The target was an NlpC/P60 domain-containing protein.

Target sequence: MQASIHTIYNAGAILIMNVNQYIGMPYDREVYDCADFVMQVQQEMFGRVIALPASRPRISGGGQRHVKDLSLSYAHSTDSPVDGDLVLMRQCGKRRATHIGVYFWLDYEAWVLHCSEDTGYSTLNRVRDLPDTSIEIEGYYTWHQT

Starting binder: QKKEFSLDVGDGVSLKFFIEYNDKHVKIYFIAKVKDEDGKVVELTFYVQVPPNSRANVKFFETDKFLIIDIDVEYDKKTKEYYVKILFKLV

Computed backbone of the complex, before any changes:
């Protein structure tokens, strides 16, 4: 619970982020993909509701093409990402960004919390380690206020 | 104006913490309970003071299992309010 006190010291907001509970969550091609994961993290950790059009958690092909559209519909590009920002990624061999995650600045470097089909589970990876998994960052996006 | 928070960080680690504010810093008191591989619980207490518009990074149990706590404190001079972000990661 937040408390605000108007004295010489006031609590405006307290944000508590436990990323560990979001590591190891199973990917499911039909019901739980990278976008579902990102939306869950945004709602639970940041109180941010991202209302997607009724696209389907479905057999791939069509589902991944919406990842960039999601980015453009709900967020704007930034060169200076902050905790909770959207990370748009391109997997090796793909011409379009097909993957998304959540940005964190932790222990003096950048990390991405994401759930991918390739690993089958959610992971927290340092940005500098992403090339070892054949992933490139295409861009960072700050969510629009709702 | 002391608020108590409880958090299960995972992997046998749980925390309680309390936050105090004044015109010089945010002070956070931690009570950590860590369950070792034998099921034995170790309890540790410590605190961190973070000046306005500053960050702190705390690591404890730098052996087989340790917890990283990143704290970012912002102070808005216009509203005279503190904004505190605390991020926890097990290694």
């Amino acid at each position: 619970m937040q408390a605000s006190i108007h004295t010489i010291y006031n609590a405006g907001a307290i944000l508590i982020m436990n990323v560990n509970q979001y590591i190891g969550m199973p990917y499911d091609r039909e019901v739980y993909d990278c976008a579902d994961f990102v939306m869950q993290v945004q709602q639970e950790m940041f109180g941010r509701v991202i209302a997607l059009p009724a696209s389907r958690p479905r057999i791939s092909g069509g589902g991944q093409r919406h990842v960039k559209d999601l980015s453009l519909s709900y967020a704007h590009s930034t060169d200076s990402p902050v905790d909770g920002d959207l990370v748009l990624m391109r997997q090796c061999g793909k011409r379009r960004a097909t993957h998304i995650g959540v940005y964190f600045w932790l222990d003096y470097e950048a990390w991405v919390l994401h759930c991918s089909e390739d690993t089958g589970y959610s992971t927290l990876n340092r940005v500098r380690d992403l090339p070892d998994t054949s992933i490139e960052i295409e861009g960072y996006y700050t969510w629009h206020q709702t | 104006q002391k608020k108590e928070f409880s958090l299960d960080v995972g992997d046998g680690v749980s925390l309680k913490f309390f936050i105090e504010y004044n015109d010089k810093h945010v002070k956070i008191y931690f009570i950590a309970k860590v369950k070792d591989e034998d099921g034995k619980v170790v309890e540790l207490t410590f605190y961190v003071q973070v000046p306005p518009n500053s960050r702190a990074n705390v690591k404890f149990f730098e052996t087989d299992k340790f917890l990283i706590i990143d704290i970012d404190v912002e102070y808005d001079k216009k509203t005279k309010e503190y904004y505190v972000k605390i991020l926890f990661k097990l290694v």

Every structure and binding outcome here came from computation, and none was checked by experiment.

## Trial 1: Early strands

With L7→V/V9→L/I19→V/Y21→F, the binder was predicted to bind more tightly than the start, which had no reliable docked arrangement. Now, on the binder's first strand, V7 rested against target N18 and L9 grazed N18 and N20. On its second, V19 met target I14, and F21 lay against Y9 and A11. Nonpolar side chains plausibly suited that greasy patch, though no single edit could claim the credit. This became the working design.

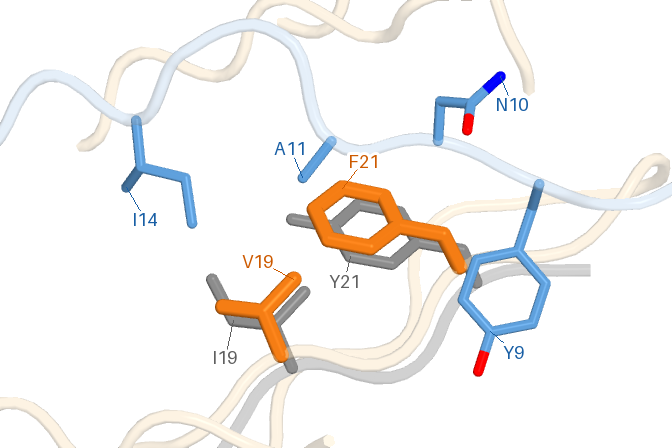
Y21→F and I19→V beside target Y9, A11 and I14, with old side chains gray, new ones orange and target residues blue. These views use one predicted model apiece and draw its polar contacts as dashes; only those that persist from model to model count as bonds in the text.

## Trial 2: Positions 9 and 89

After L9→M/K89→E, the binder showed a large loss in predicted affinity, and no convincing complex remained. Binder L9 had been marginal, but K89, on the seventh strand, had leaned on target V19, L106 and L124. Glutamate may have suited those hydrophobic neighbours even less than lysine's long carbon chain, although methionine could also have contributed.

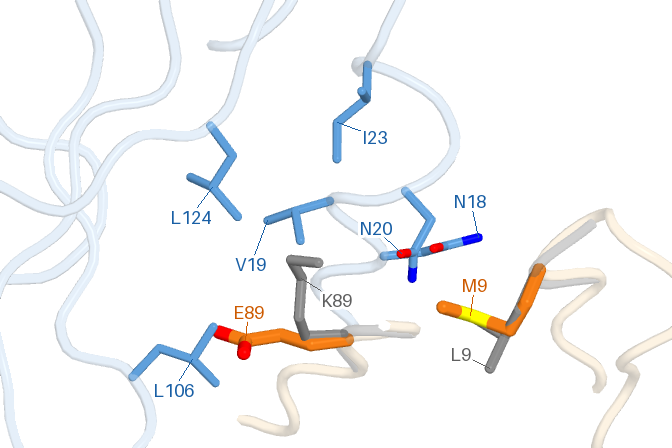
K89→E and L9→M, overlaid on the earlier design's pose, near target N18, V19, N20, L106 and L124.

## Trial 3: Position 57

Upon N57→D, the modelled complex formed far less readily. Binder N57, on the fifth strand, had sat against target Y108, and with aspartate the binder found no dependable placement. The new charge lay near target D107, but the contacts did not establish a cause.

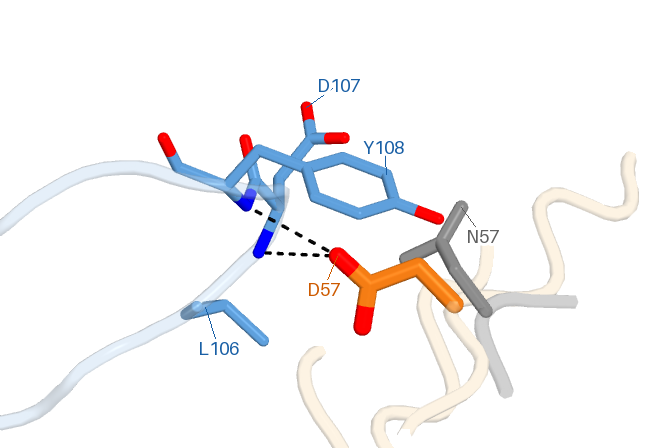
N57→D near target L106, D107 and Y108.

## Trial 4: Position 82

When introduced into the binder, Y82→Q severely impaired predicted binding and left the docking uncertain. Binder Y82 had paired its backbone with target N10, G12 and A13. Glutamine has the same backbone groups, so any effect on that pairing was presumably indirect.

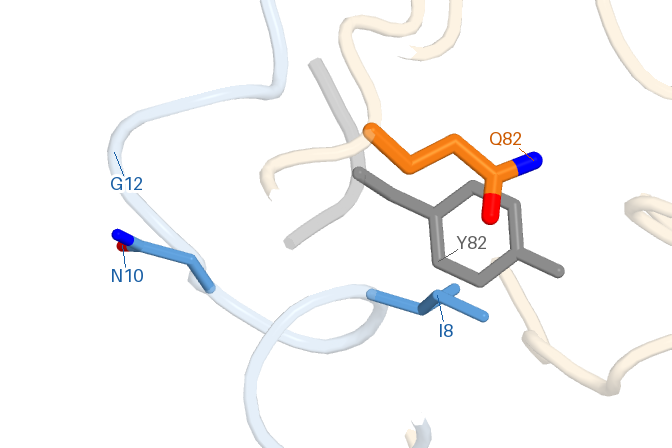
Y82→Q beside target I8, N10 and G12.

## Trial 5: Positions 21 and 68

The binder was altered by F21→Y/I68→T, and its predicted grip loosened greatly, with no credible pose left. Binder F21 had touched target Y9 and A11, while I68, on the sixth strand, had touched L106 and D107. Each edit brought a hydroxyl to a nonpolar side chain's place, and either might have been costly to bury.

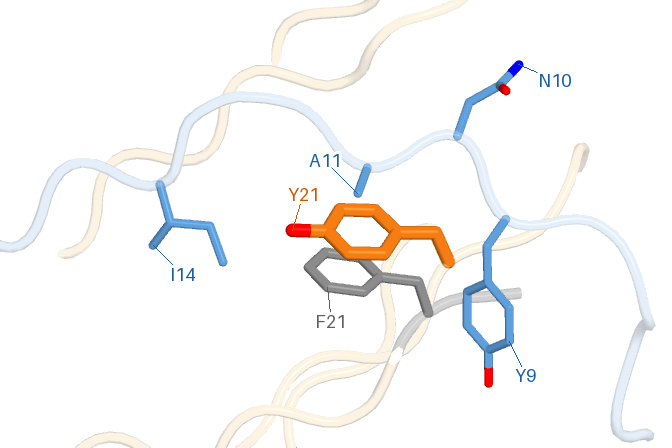
F21→Y near target Y9, N10, A11 and I14.

## Trial 6: Across three strands

With R55→A/I68→Y/E81→L/Y82→F, the binder was predicted to bind far more loosely and no longer docked convincingly. Binder R55 had rested on target W105, I68 on L106 and D107, and E81 on G12, while Y82 had paired through its backbone. Shortening the arginine or crowding position 68 could have mattered, but the edits could not be separated.

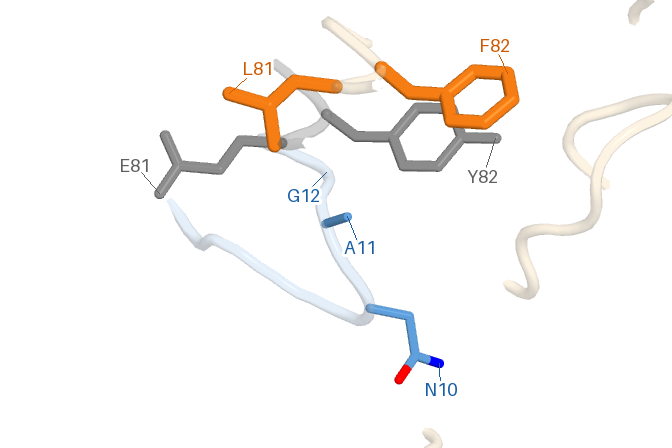
Y82→F and E81→L beside target N10, A11 and G12.

## Trial 7: Position 89

After K89→A, the binder showed a gain in predicted affinity. Alanine only brushed target V19, N20, L106 and L124, so the likely benefit was removing a bulky, charged group from mostly hydrophobic surroundings.

Other contacts shifted too. Binder R55 gained a salt bridge to target D83 and a hydrogen bond to the W105 backbone, and binder K59 reached D107. Binder D70 lost target L106 and D107, and binder F88 lost a hydrogen bond with N20. The edit joined the working design.

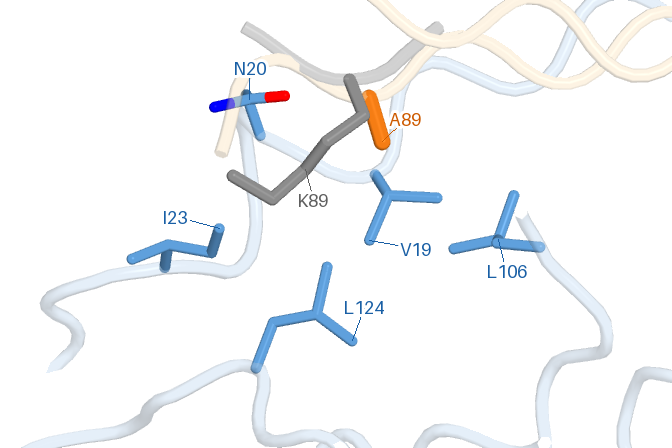
K89→A among target V19, N20, L106 and L124.

## Trial 8: Position 57

Upon N57→D, the modelled complex formed more readily, and the edit was kept. Asparagine had simply touched target Y108, whereas aspartate touched both D107 and Y108 and hydrogen-bonded to the D107 backbone. A carboxylate is a good acceptor for a backbone NH.

The same edit had fared very badly in trial 3, and the only difference was K89→A. Perhaps that change had seated the binder where aspartate could reach the loop.

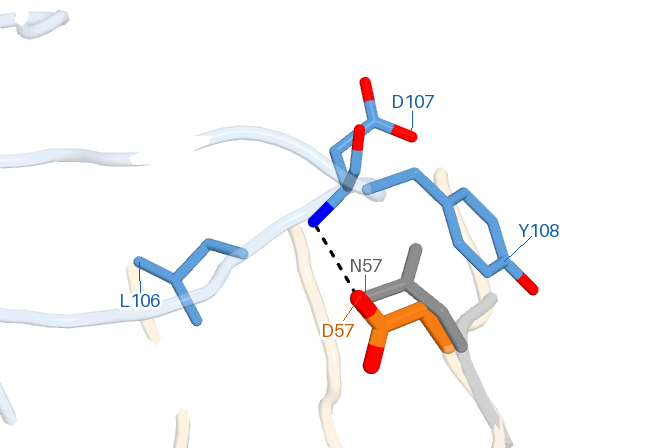
N57→D beside target L106, D107 and Y108.

## Trial 9: Position 90

When introduced into the binder, L90→V impaired predicted binding. Leucine, near the binder's end, had shared a backbone hydrogen bond with target N20, while valine merely rested against it. Branching close to the backbone may have disturbed the local fit.

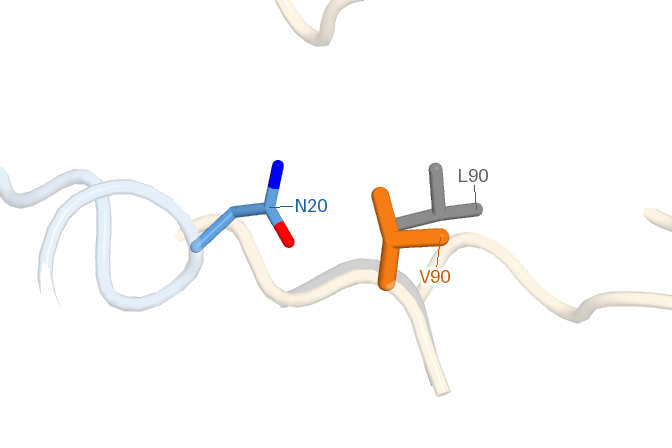
L90→V next to target N20.

## Trial 10: Positions 68 and 87

The binder was altered by I68→S/L87→R, and its predicted grip loosened sharply. Binder S68 hardly reached target L106 and lost D107. Binder R87 kept leucine's contacts with target M17, V19 and F104, and added a salt bridge to D83.

However, binder R55 lost its own bridge to D83, and both R55 and D57 lost their hydrogen bonds to the target backbone. The new arginine may have displaced the old, or serine may have left a gap. An added salt bridge did not guarantee a better interface.

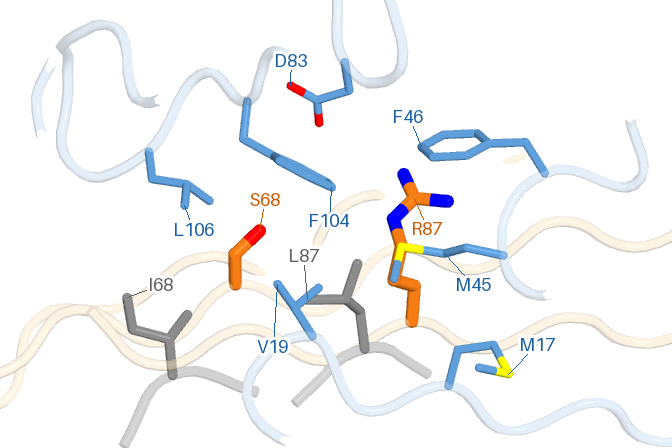
L87→R and I68→S near target M17, V19, D83, F104 and L106.

## Trial 11: The seventh strand

With Y82→Q/Y83→N/I86→V/L90→V, the binder was predicted to bind more loosely. Its Q82 touched target Y9 and paired with N10 and G12, where tyrosine had by then paired with A13. Binder N83 traded the ring's contact with G12 and A13 for a hydrogen bond to the A13 backbone.

Binder V86 still paired with target L15 and M17, and V90 kept the bond to N20, but binder V7 and D8 lost N18. Since L90→V had hurt alone, the other edits' share was unclear.

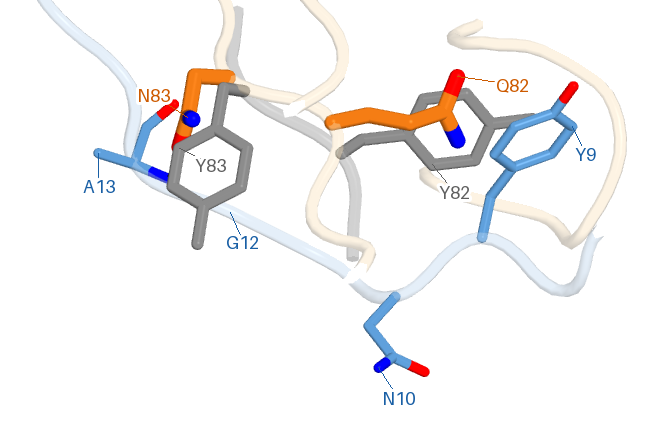
Y82→Q and Y83→N beside target Y9, N10, G12 and A13.

## Trial 12: Position 89

After A89→S, the binder showed a large loss in predicted affinity. Serine skimmed target V19, N20, L106 and L124 just as alanine had, so the contacts did not explain the drop. One possibility was an unpartnered hydroxyl among hydrophobic residues, consistent with alanine also outperforming lysine.

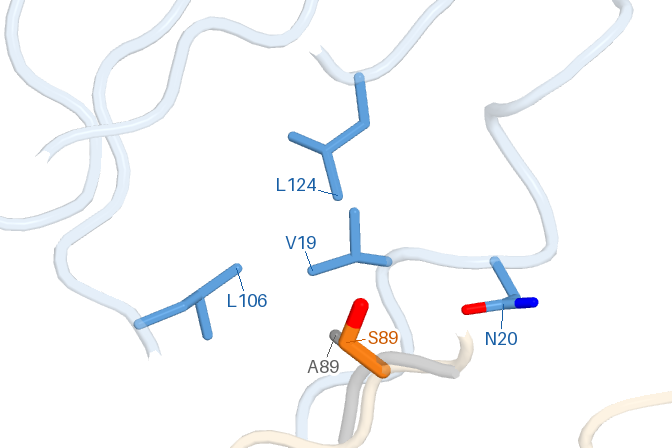
A89→S among target V19, N20, L106 and L124.

## Trial 13: Positions 22 and 83

Upon N22→L/Y83→E, the modelled complex formed far less readily. Binder position 22 went from no lasting contact to a faint one with target Y9. Binder E83 touched L15 instead of G12 and A13, and binder E81 also lost G12. A flat ring probably covered those small residues better than a carboxylate, though leucine's role was not isolated.

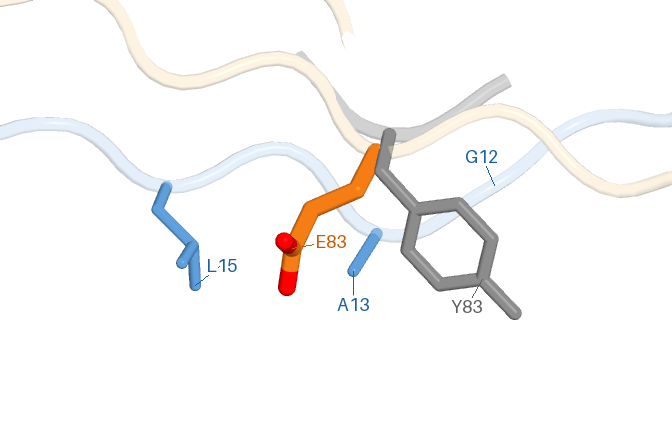
Y83→E near target G12, A13 and L15.

## Trial 14: Positions 22, 57, 68 and 90

When introduced into the binder, N22→Q/D57→N/I68→L/L90→V impaired predicted binding. Binder Q22 grazed target Y9, and L68 added W111 to isoleucine's contacts. Meanwhile N57 gave up the hydrogen bond to target D107, and V90 the one to N20. Trials 8 and 9 made those last two edits the likeliest causes.

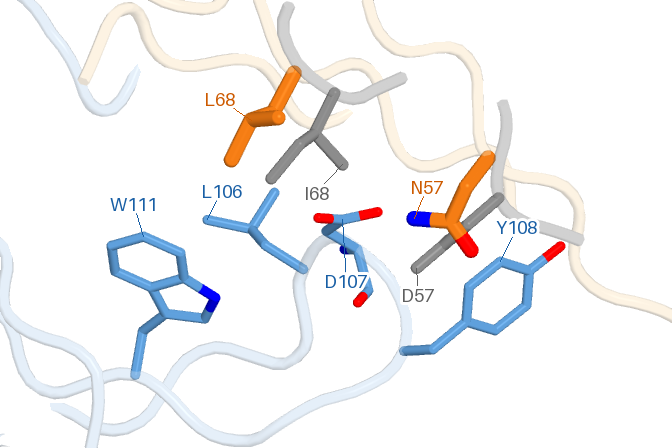
D57→N and I68→L near target L106, D107, Y108 and W111.

## Trial 15: Positions 68 and 88

The binder was altered by I68→L/F88→M, and its predicted grip tightened. Binder L68 again reached target W111 while holding L106 and D107. Binder M88 lost phenylalanine's contact with I16 but preserved backbone pairing with target M17 and V19. Binder D57 gained a hydrogen bond to the Y108 backbone, while R55 lost its bond to W105.

Leucine's reach to the tryptophan was a plausible benefit, though neither edit was tested alone. Both entered the working design.

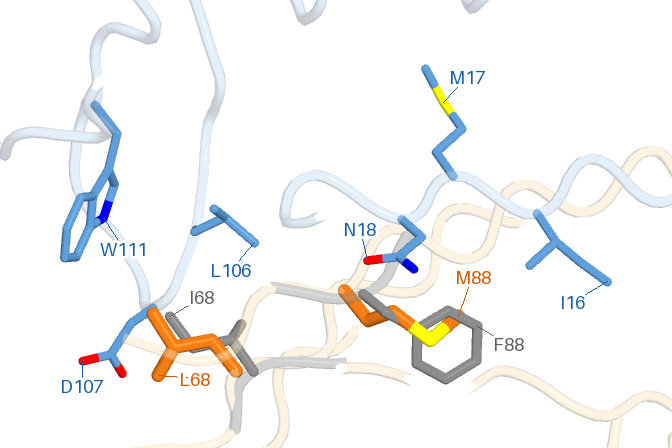
F88→M and I68→L near target I16, M17, L106, D107 and W111.

## Trial 16: Positions 80 and 87

With K80→Y/L87→S, the binder was predicted to bind about as tightly as the working design, which was retained. Binder Y80, like lysine, only skirted target I8, Y9 and N10. Binder S87 gave up leucine's packing against target M17, V19, F104 and L106, keeping slight contact with M17, D83 and L106. Surprisingly, that cost nothing overall, perhaps because binder D57 and K85 gained contacts with target Y108 and D83, respectively.

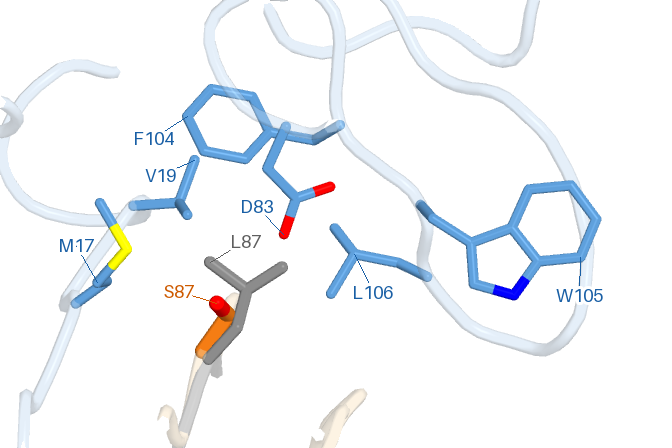
L87→S near target M17, V19, D83, F104 and L106.

## The resulting design

The best design came from trial 15 and carried L7→V/V9→L/I19→V/Y21→F/N57→D/I68→L/F88→M/K89→A. It had a confidently modelled interface and far better predicted binding than the start.

Final binder: QKKEFSVDLGDGVSLKFFVEFNDKHVKIYFIAKVKDEDGKVVELTFYVQVPPNSRADVKFFETDKFLLIDIDVEYDKKTKEYYVKILMALV

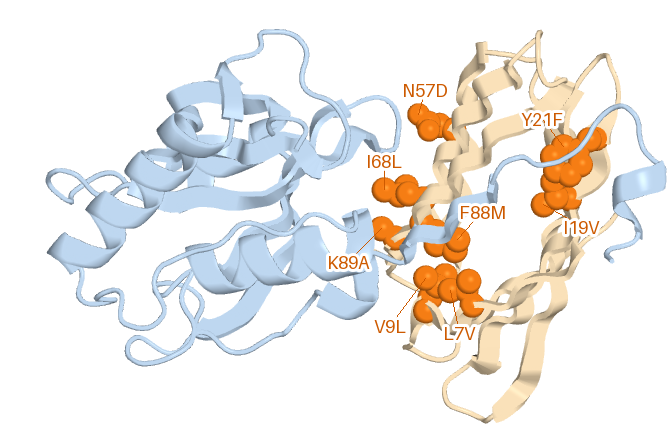
The whole final complex, with the target pale blue, the binder pale orange and side chains that differ from the start as orange spheres.

## What the target wanted

The predictions favored a binder strand paired along target N10 to N20, through the backbones of binder residues 82, 84, 86, 88 and 90. Along it, they favored tyrosines at 82 and 83, leucine over valine at 90, and small, nonpolar alanine at 89. Beside it, binder F5, F17, V19 and F21 supplied hydrophobic cover for target Y9, A11, I14 and I16.

Around target L106 to W111, they favored leucine at binder 68 and aspartate at 57, the latter only once A89 was present. Binder R55 and K85 met the charge of target D83, and K59 that of D107.

The predictions argued against polar or charged residues at binder 89. Less certainly, since these came in combinations, they argued against serine, threonine or tyrosine at 68, tyrosine at 21, glutamate at 83 and arginine at 87, although serine at 87 appeared tolerable.